User: The target is a STAS/SEC14 domain-containing protein from Alphaproteobacteria, possibly just one domain of it.

Target sequence: MLTILPSPDHLGAYAISGTLTKEDFDRLIADVDAKLKAHDRIAVMLDLTGFEDITFKAALEDLRYGFGHIRDWTRFKREAVVTDKQWIRTMIHGAGMLLPFIELKTFEPGEQQAAIDWAADIKQPASAS

Starting antibody Fv: VH: EVQLQESGPSLVKPSQTLSLTCSVTGDDESLLFWSWIRKFPGNKLEYMGYIVYLGSTIYHPSLKSRISITRDTSKNQYYLQLNSVTTEDTATYYCARRLPQYWGQGTSVTVSS VL: DIVLTQSPATLSVTPGDSVSLSCRASQSVSNNLHWYQQKSHESPRLLIKYAKTLMSGIPSRFSGSGSGTDFTLSINSVETEDFGMYFCQQDSGLLFTFGGGTKLEIK

Computed backbone of the complex, before any changes:
Amino acid sequence: MLTILPSPDHLGAYAISGTLTKEDFDRLIADVDAKLKAHDRIAVMLDLTGFEDITFKAALEDLRYGFGHIRDWTRFKREAVVTDKQWIRTMIHGAGMLLPFIELKTFEPGEQQAAIDWAADIKQPASAS
Amino acid sequence: EVQLQESGPSLVKPSQTLSLTCSVTGDDESLLFWSWIRKFPGNKLEYMGYIVYLGSTIYHPSLKSRISITRDTSKNQYYLQLNSVTTEDTATYYCARRLPQYWGQGTSVTVSS
Amino acid sequence: DIVLTQSPATLSVTPGDSVSLSCRASQSVSNNLHWYQQKSHESPRLLIKYAKTLMSGIPSRFSGSGSGTDFTLSINSVETEDFGMYFCQQDSGLLFTFGGGTKLEIK
């Protein structure tokens, strides 16, 4: 189940509990796409404290979205992940090594607001003014 | 509805390599963990290692130099390879998925000359 | 490594008794603690996930409690089908580990 949380407009804040389904992922993508349309650079916060699993259909949509937006990857500046699971932290560390243009950071359960604040602290291009 | 089945030798000589296959059938919507677990004589369980859905592997530190877990998603199979076995590797070996919620029925492997 | 210590090692009871099985973690695992039952010649069966969530198809006489380092599996009015081994397992650490098990046997 996906819950979209209150956040600054350039930040997508999401909580995931139980199994992430294709329907949940479609809602996530729609929110992220809206933010990419409104801002040159965005950030994401994922609270995975309640995350248990991902379906094959959701995983397939995750891959399709990534390949379809390969030109936009550098527009994601920060991603904060809230988790109490070390294997998730290890996956995030590995992703950071493969995607050095994104700052990735993990946070403990109960640090959700700190995760939001950290991820929201990004610069927009000065030439937009 | 997901079913797992281990296959491989029931007897392996010391210093040889143990190779097991897990075949997965049924509609498995869960992709997170591809695991191998073993039960020793005396009813002790060991989580040997796992693959996460993006391909990263984690192994028990005592096995790290001898273990390999790999998968072939086109065949819906994954594999355990354990090198340089000793009699202390005698156990029932399980493949397992999800939390794990889904377990194979187990295959008994004896290491003896 | 996160060490899970189960106690008692063996619990002898009469059907109809209520029992509690303990699992203690060497460091906090939050609620990332799961309980399994294994009967002779069978594969382990997941009873309770995330400390307290009863799996579908598991009788309501089973319940879980605890968080952090101290966890309990309770069986209210043990039935003859409940005898066997019980294991806790954690997935908080990078290395997943099992407890040593508690054997529930008929007195």

What is the site like?

Model: Helices supply hydrophobic Phe56, Ala59, Leu63, Trp87 and Met91, alongside Asp62, Gln86 and Thr90. Loops add Thr19, Phe51 through Thr55, Asp84 and Lys85. Antibody residues are marked HC (heavy chain) or LC (light chain), numbered sequentially along each; unmarked residues are the target's. Every structure and outcome here is computed, and none is measured.

User: What happens with HC R98S + LC F96T?

Model: HC Arg98 forms a salt bridge with Asp53, and LC Phe96 rests against Trp87. The mutant shows a large predicted loss and has no reliable pose. Removing the charge pair, the aromatic contact or both could be responsible.

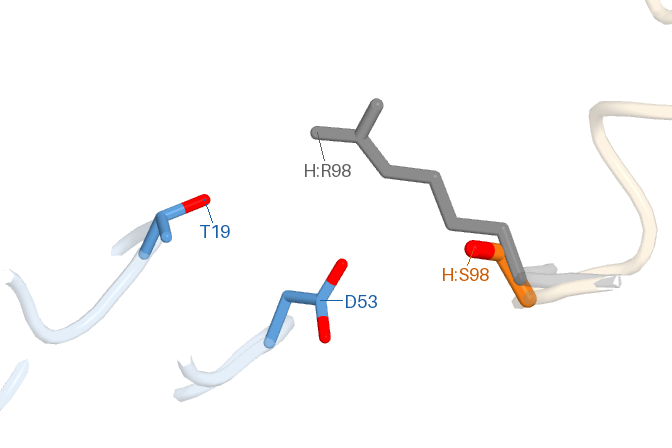
HC R98S near Thr19 and Asp53, overlaid on the parent pose, with the old side chain gray, the new one orange and target residues blue. Dashes in these pictures mark polar contacts in a single prediction; only those that persist from model to model count as bonds in the text.

User: And LC D91Y + LC S92W?

Model: LC Asp91 only grazes Lys85 and Trp87, while LC Ser92 hydrogen-bonds to the backbones of Asp84 and Gln86. Computed binding goes down sharply, and the placement is uncertain. Two bulky rings may crowd a loop that approaches the target closely.

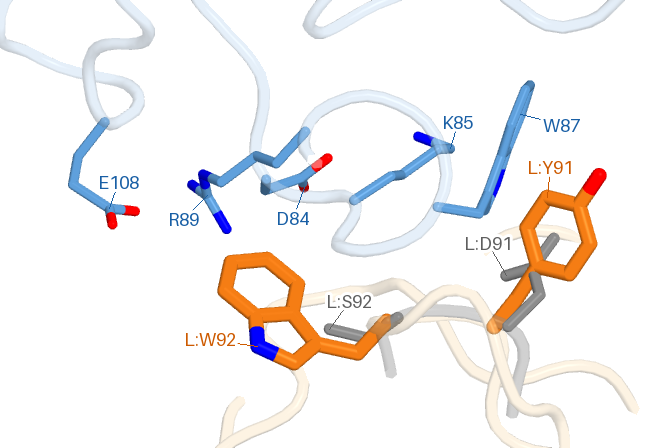
LC D91Y + LC S92W on the parent pose, with Asp84, Lys85, Trp87, Arg89 and Glu108.

User: What about HC F33W?

Model: HC Phe33 packs against Trp87. The swap is predicted to impair binding. No dependable pose emerges, so it is only an inference that the larger ring fits poorly.

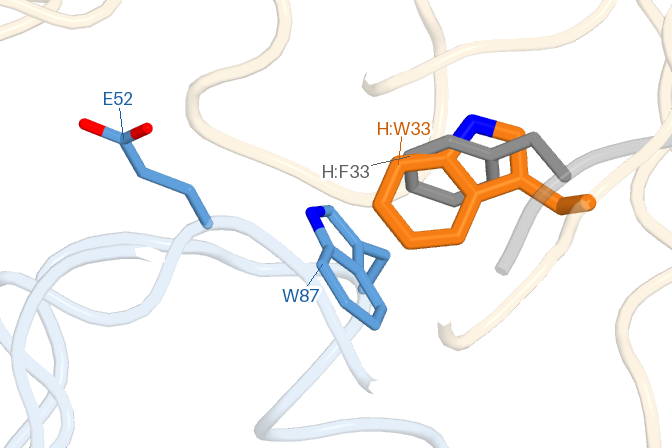
HC F33W on the parent pose, beside Glu52 and Trp87.

User: How does LC L94D fare?

Model: LC Leu94 lies against Gln86, Trp87 and Thr90. This mutant is predicted to bind better and becomes the parent sequence. The aspartate touches Thr90 and hydrogen-bonds to it, suggesting that a polar partner suits that hydroxyl. Elsewhere, HC Leu31 gains contact with Ile54, and LC Asp91 a backbone hydrogen bond to Trp87.

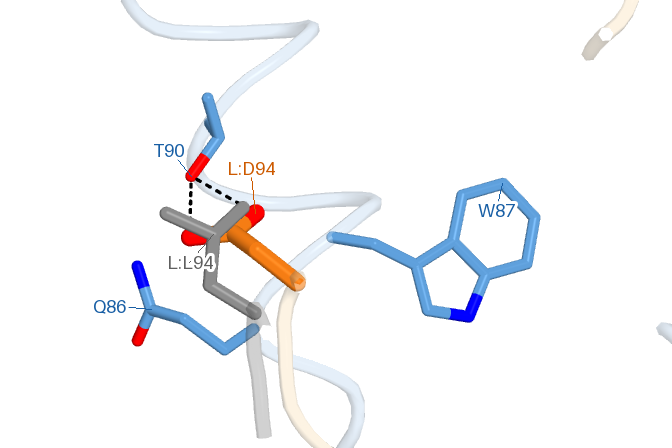
LC L94D with Gln86, Trp87 and Thr90.

User: What does LC N32R + LC S92D do?

Model: LC Asn32 hydrogen-bonds to Asp84 and Lys85 and packs against the latter; LC Ser92 bonds to the neighboring backbone. The calculation strongly disfavors the pair and finds no convincing pose. Each new charge could meet a like one, arginine near Lys85 and aspartate near Asp84.

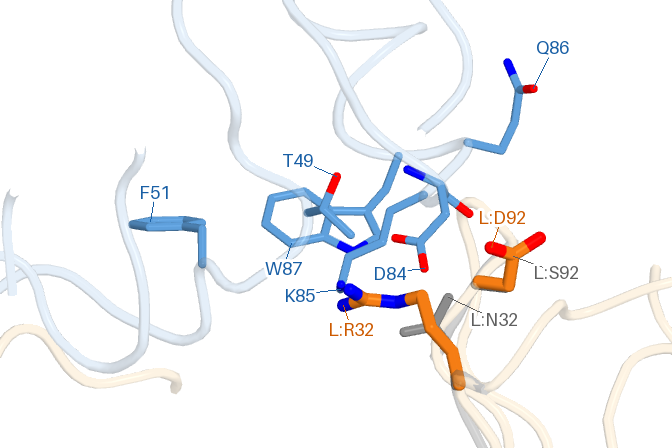
LC N32R + LC S92D on the parent pose, around Phe51, Asp84, Lys85 and Gln86.

User: And HC L32N + LC D94T?

Model: HC Leu32 packs against Phe51, Asp53 and Ile54, with a backbone hydrogen bond to Asp53. LC Asp94 holds Thr90. The predicted loss is large, with no trustworthy pose. Asparagine may suit that largely hydrophobic patch poorly, but weakening the Thr90 bond could also contribute.

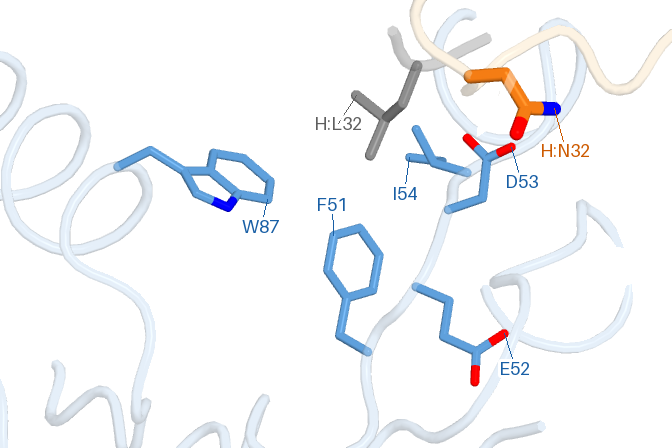
HC L32N on the parent pose, among Phe51, Glu52, Asp53, Ile54 and Trp87.

User: What about LC N32R alone?

Model: It replaces the amide bonded to Asp84 and Lys85. Computed binding drops steeply and the pose is again unresolved, so this swap suffices for a loss without LC S92D. A short, neutral amide probably serves these oppositely charged neighbors better than a long cation.

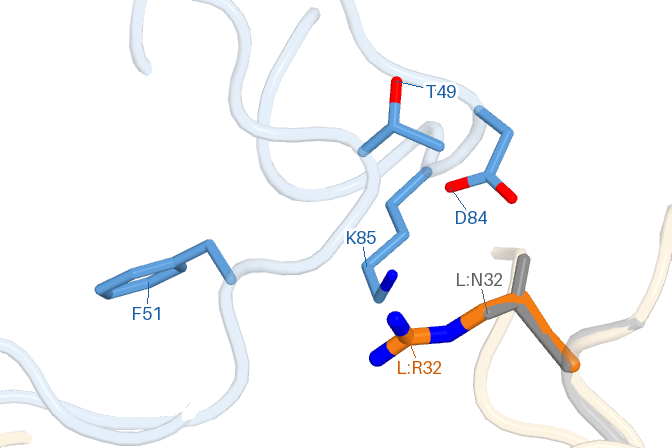
LC N32R on the parent pose, near Thr49, Phe51, Asp84 and Lys85.

User: What comes of HC Y53F?

Model: HC Tyr53 contacts Ile54 and Ala59 and hydrogen-bonds to Asp62. Predicted binding is about unchanged, and the parent sequence stays. Phenylalanine merely brushes Met91, so the tyrosine's contacts apparently add little net benefit.

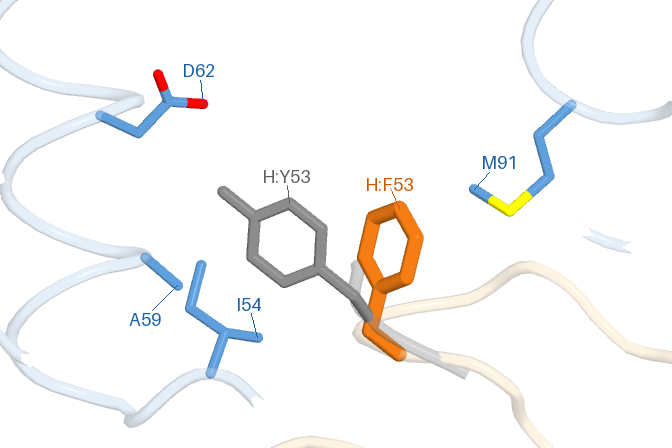
HC Y53F with Ile54, Ala59, Asp62 and Met91.

User: And HC L31V?

Model: HC Leu31 packs against Ile54 and Phe56, and its backbone bonds to Asp53 and Ile54. The swap brings a predicted gain and is carried forward. Valine keeps those contacts and adds Thr55, while HC Leu32 trades Ile54 for Trp87 and LC Ser92 gains a backbone bond with Trp87. Hydrogen bonds from HC Glu29 to Phe56 and HC Ser30 to Asp53 disappear. The compact, branched side chain may seat this loop better.

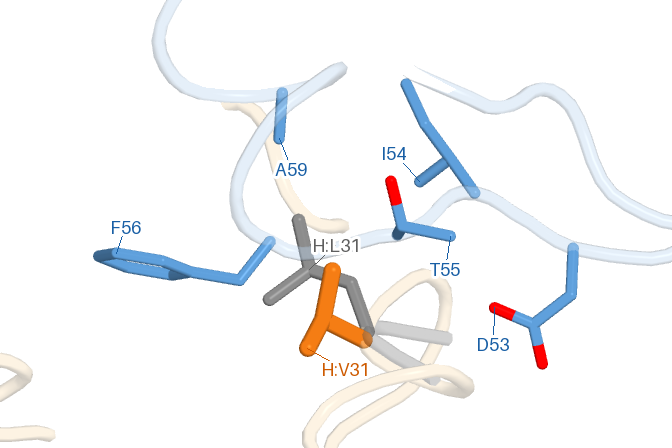
HC L31V with Asp53, Ile54, Thr55, Phe56 and Ala59.

User: How about HC E29D?

Model: HC Glu29 leans on Thr55. Computed binding holds roughly level, and the swap is not kept. The shorter aspartate only skims Thr19, Asp53, Ile54 and Thr55, suggesting that packing here matters little.

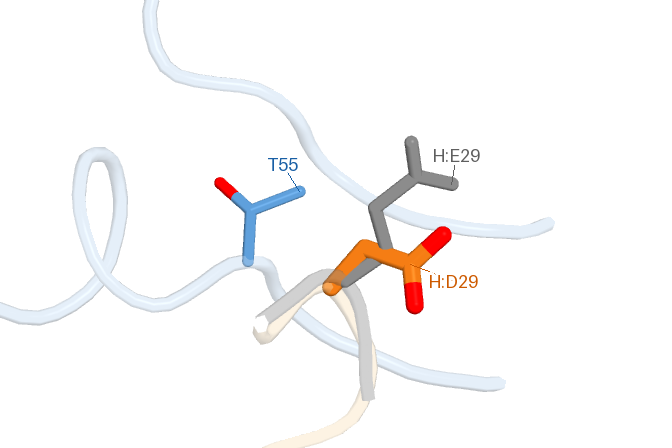
HC E29D beside Thr55.

User: What happens with HC L54F + LC D91G?

Model: HC Leu54 hardly reaches Asp62 and Leu63, and LC Asp91 bonds to Trp87 through its backbone. Together the swaps are predicted to improve binding, giving the next parent sequence. Phenylalanine packs against Met91, and glycine preserves the backbone bond. HC Arg98 gains packing with Asp53, while HC Val31 leaves Thr55. An aromatic ring against methionine could help, as could shedding a little-used charge; their effects cannot be separated.

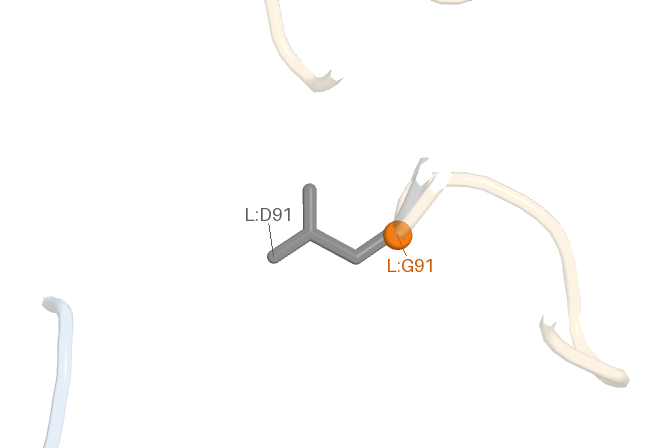
LC D91G, with no target residue close enough to be drawn.

User: And HC V52S?

Model: HC Val52 sits against Met91. The mutant is predicted to bind worse. Serine makes no lasting target contact. HC Tyr53 loses Ala59 and its bond to Asp62, and HC Arg98 its packing with Asp53, although HC Ser30 regains its bond there. Valine probably both covers Met91 and steadies its own loop.

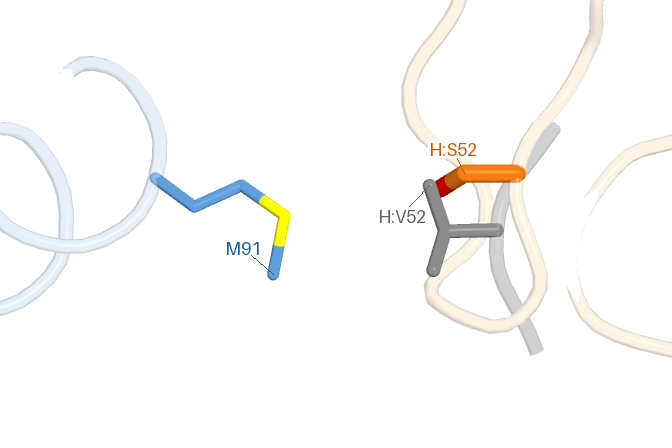
HC V52S beside Met91.

User: What about HC V31Y + HC R98F?

Model: HC Val31 packs against Ile54 and Phe56, with backbone bonds to Asp53 and Ile54. HC Arg98 now hydrogen-bonds to Thr19, forms a salt bridge with Glu52 and touches Asp53. The pair is heavily disfavored by the calculation. Tyrosine contacts Lys57 instead, and phenylalanine keeps only Asp53. LC Tyr50 gains a bond to the Glu52 backbone, but HC Leu32 loses Asp53 and HC Tyr53 loses Ile54. Both a displaced loop and the missing positive charge are plausible causes.

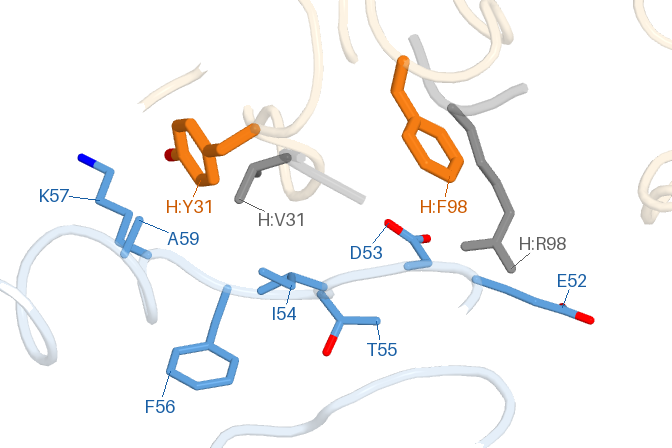
HC V31Y + HC R98F along the target stretch from Glu52 to Lys57, with Ala59.

User: How does LC F96Y fare?

Model: LC Phe96 packs against Trp87. Computed binding goes far down. Tyrosine instead contacts and hydrogen-bonds to Lys85. New HC contacts form with Glu52, Ile54 and Phe56, but LC Ser30 releases Asp84 and HC Arg98 stops packing against Asp53. The added hydroxyl seems to shift the interface at the expense of the Trp87 contact.

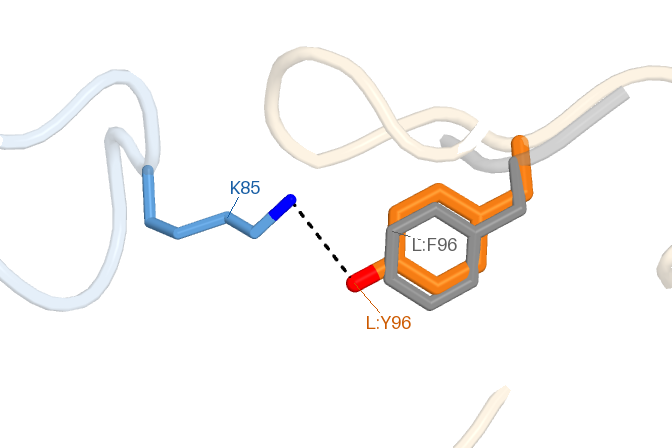
LC F96Y near Lys85, with the old binder overlaid on the new pose.

User: And HC Y50M?

Model: HC Tyr50 makes only glancing contact with Trp87. The result is a predicted loss. Methionine has no persistent target contact. HC Val31 loses its backbone bonds and its packing with Ile54, as new contacts form from HC Ser30 to Phe56, HC Val31 to Asp53 and HC Leu32 to Ile54. Direct contact explains little here; the ring may support the neighboring loop.

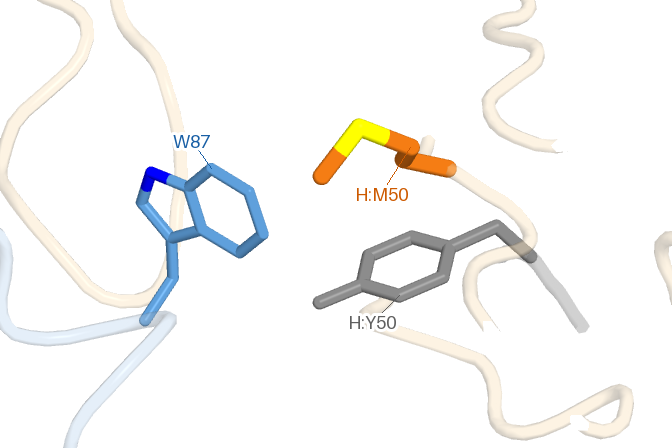
HC Y50M near Trp87.

User: Which design is best overall?

Model: The one carrying HC L31V + HC L54F + LC D91G + LC L94D. It is predicted to bind far better than the start, with a confidently modelled interface.

Its sequence: VH: EVQLQESGPSLVKPSQTLSLTCSVTGDDESVLFWSWIRKFPGNKLEYMGYIVYFGSTIYHPSLKSRISITRDTSKNQYYLQLNSVTTEDTATYYCARRLPQYWGQGTSVTVSS VL: DIVLTQSPATLSVTPGDSVSLSCRASQSVSNNLHWYQQKSHESPRLLIKYAKTLMSGIPSRFSGSGSGTDFTLSINSVETEDFGMYFCQQGSGDLFTFGGGTKLEIK

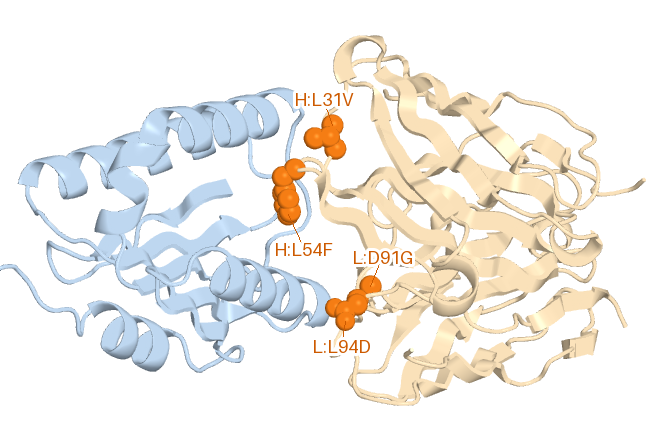
The final complex, with the target pale blue, the binder pale orange and side chains that differ from the start as orange spheres.

User: What does this target want from a binder?

Model: The predictions favor hydrophobic cover for Trp87, from phenylalanines at HC 33 and LC 96, and for Met91, from valine at HC 52. Compact valine suits HC 31, whose backbone bonds to Asp53 and Ile54. Among polar contacts, they favor aspartate at LC 94 for Thr90 and asparagine at LC 32 for Asp84 and Lys85.

Support for HC Arg98 by the acidic Glu52 and Asp53, HC Leu32 by Phe51, HC Phe54 by Met91, and small residues at LC 91 and LC 92 comes only from paired swaps. HC 29 tolerates either acid, and HC 53 either tyrosine or phenylalanine.

The predictions argue against tryptophan at HC 33, tyrosine at LC 96, arginine at LC 32, serine at HC 52, and trading HC Tyr50 for methionine, however little that ring touches the target.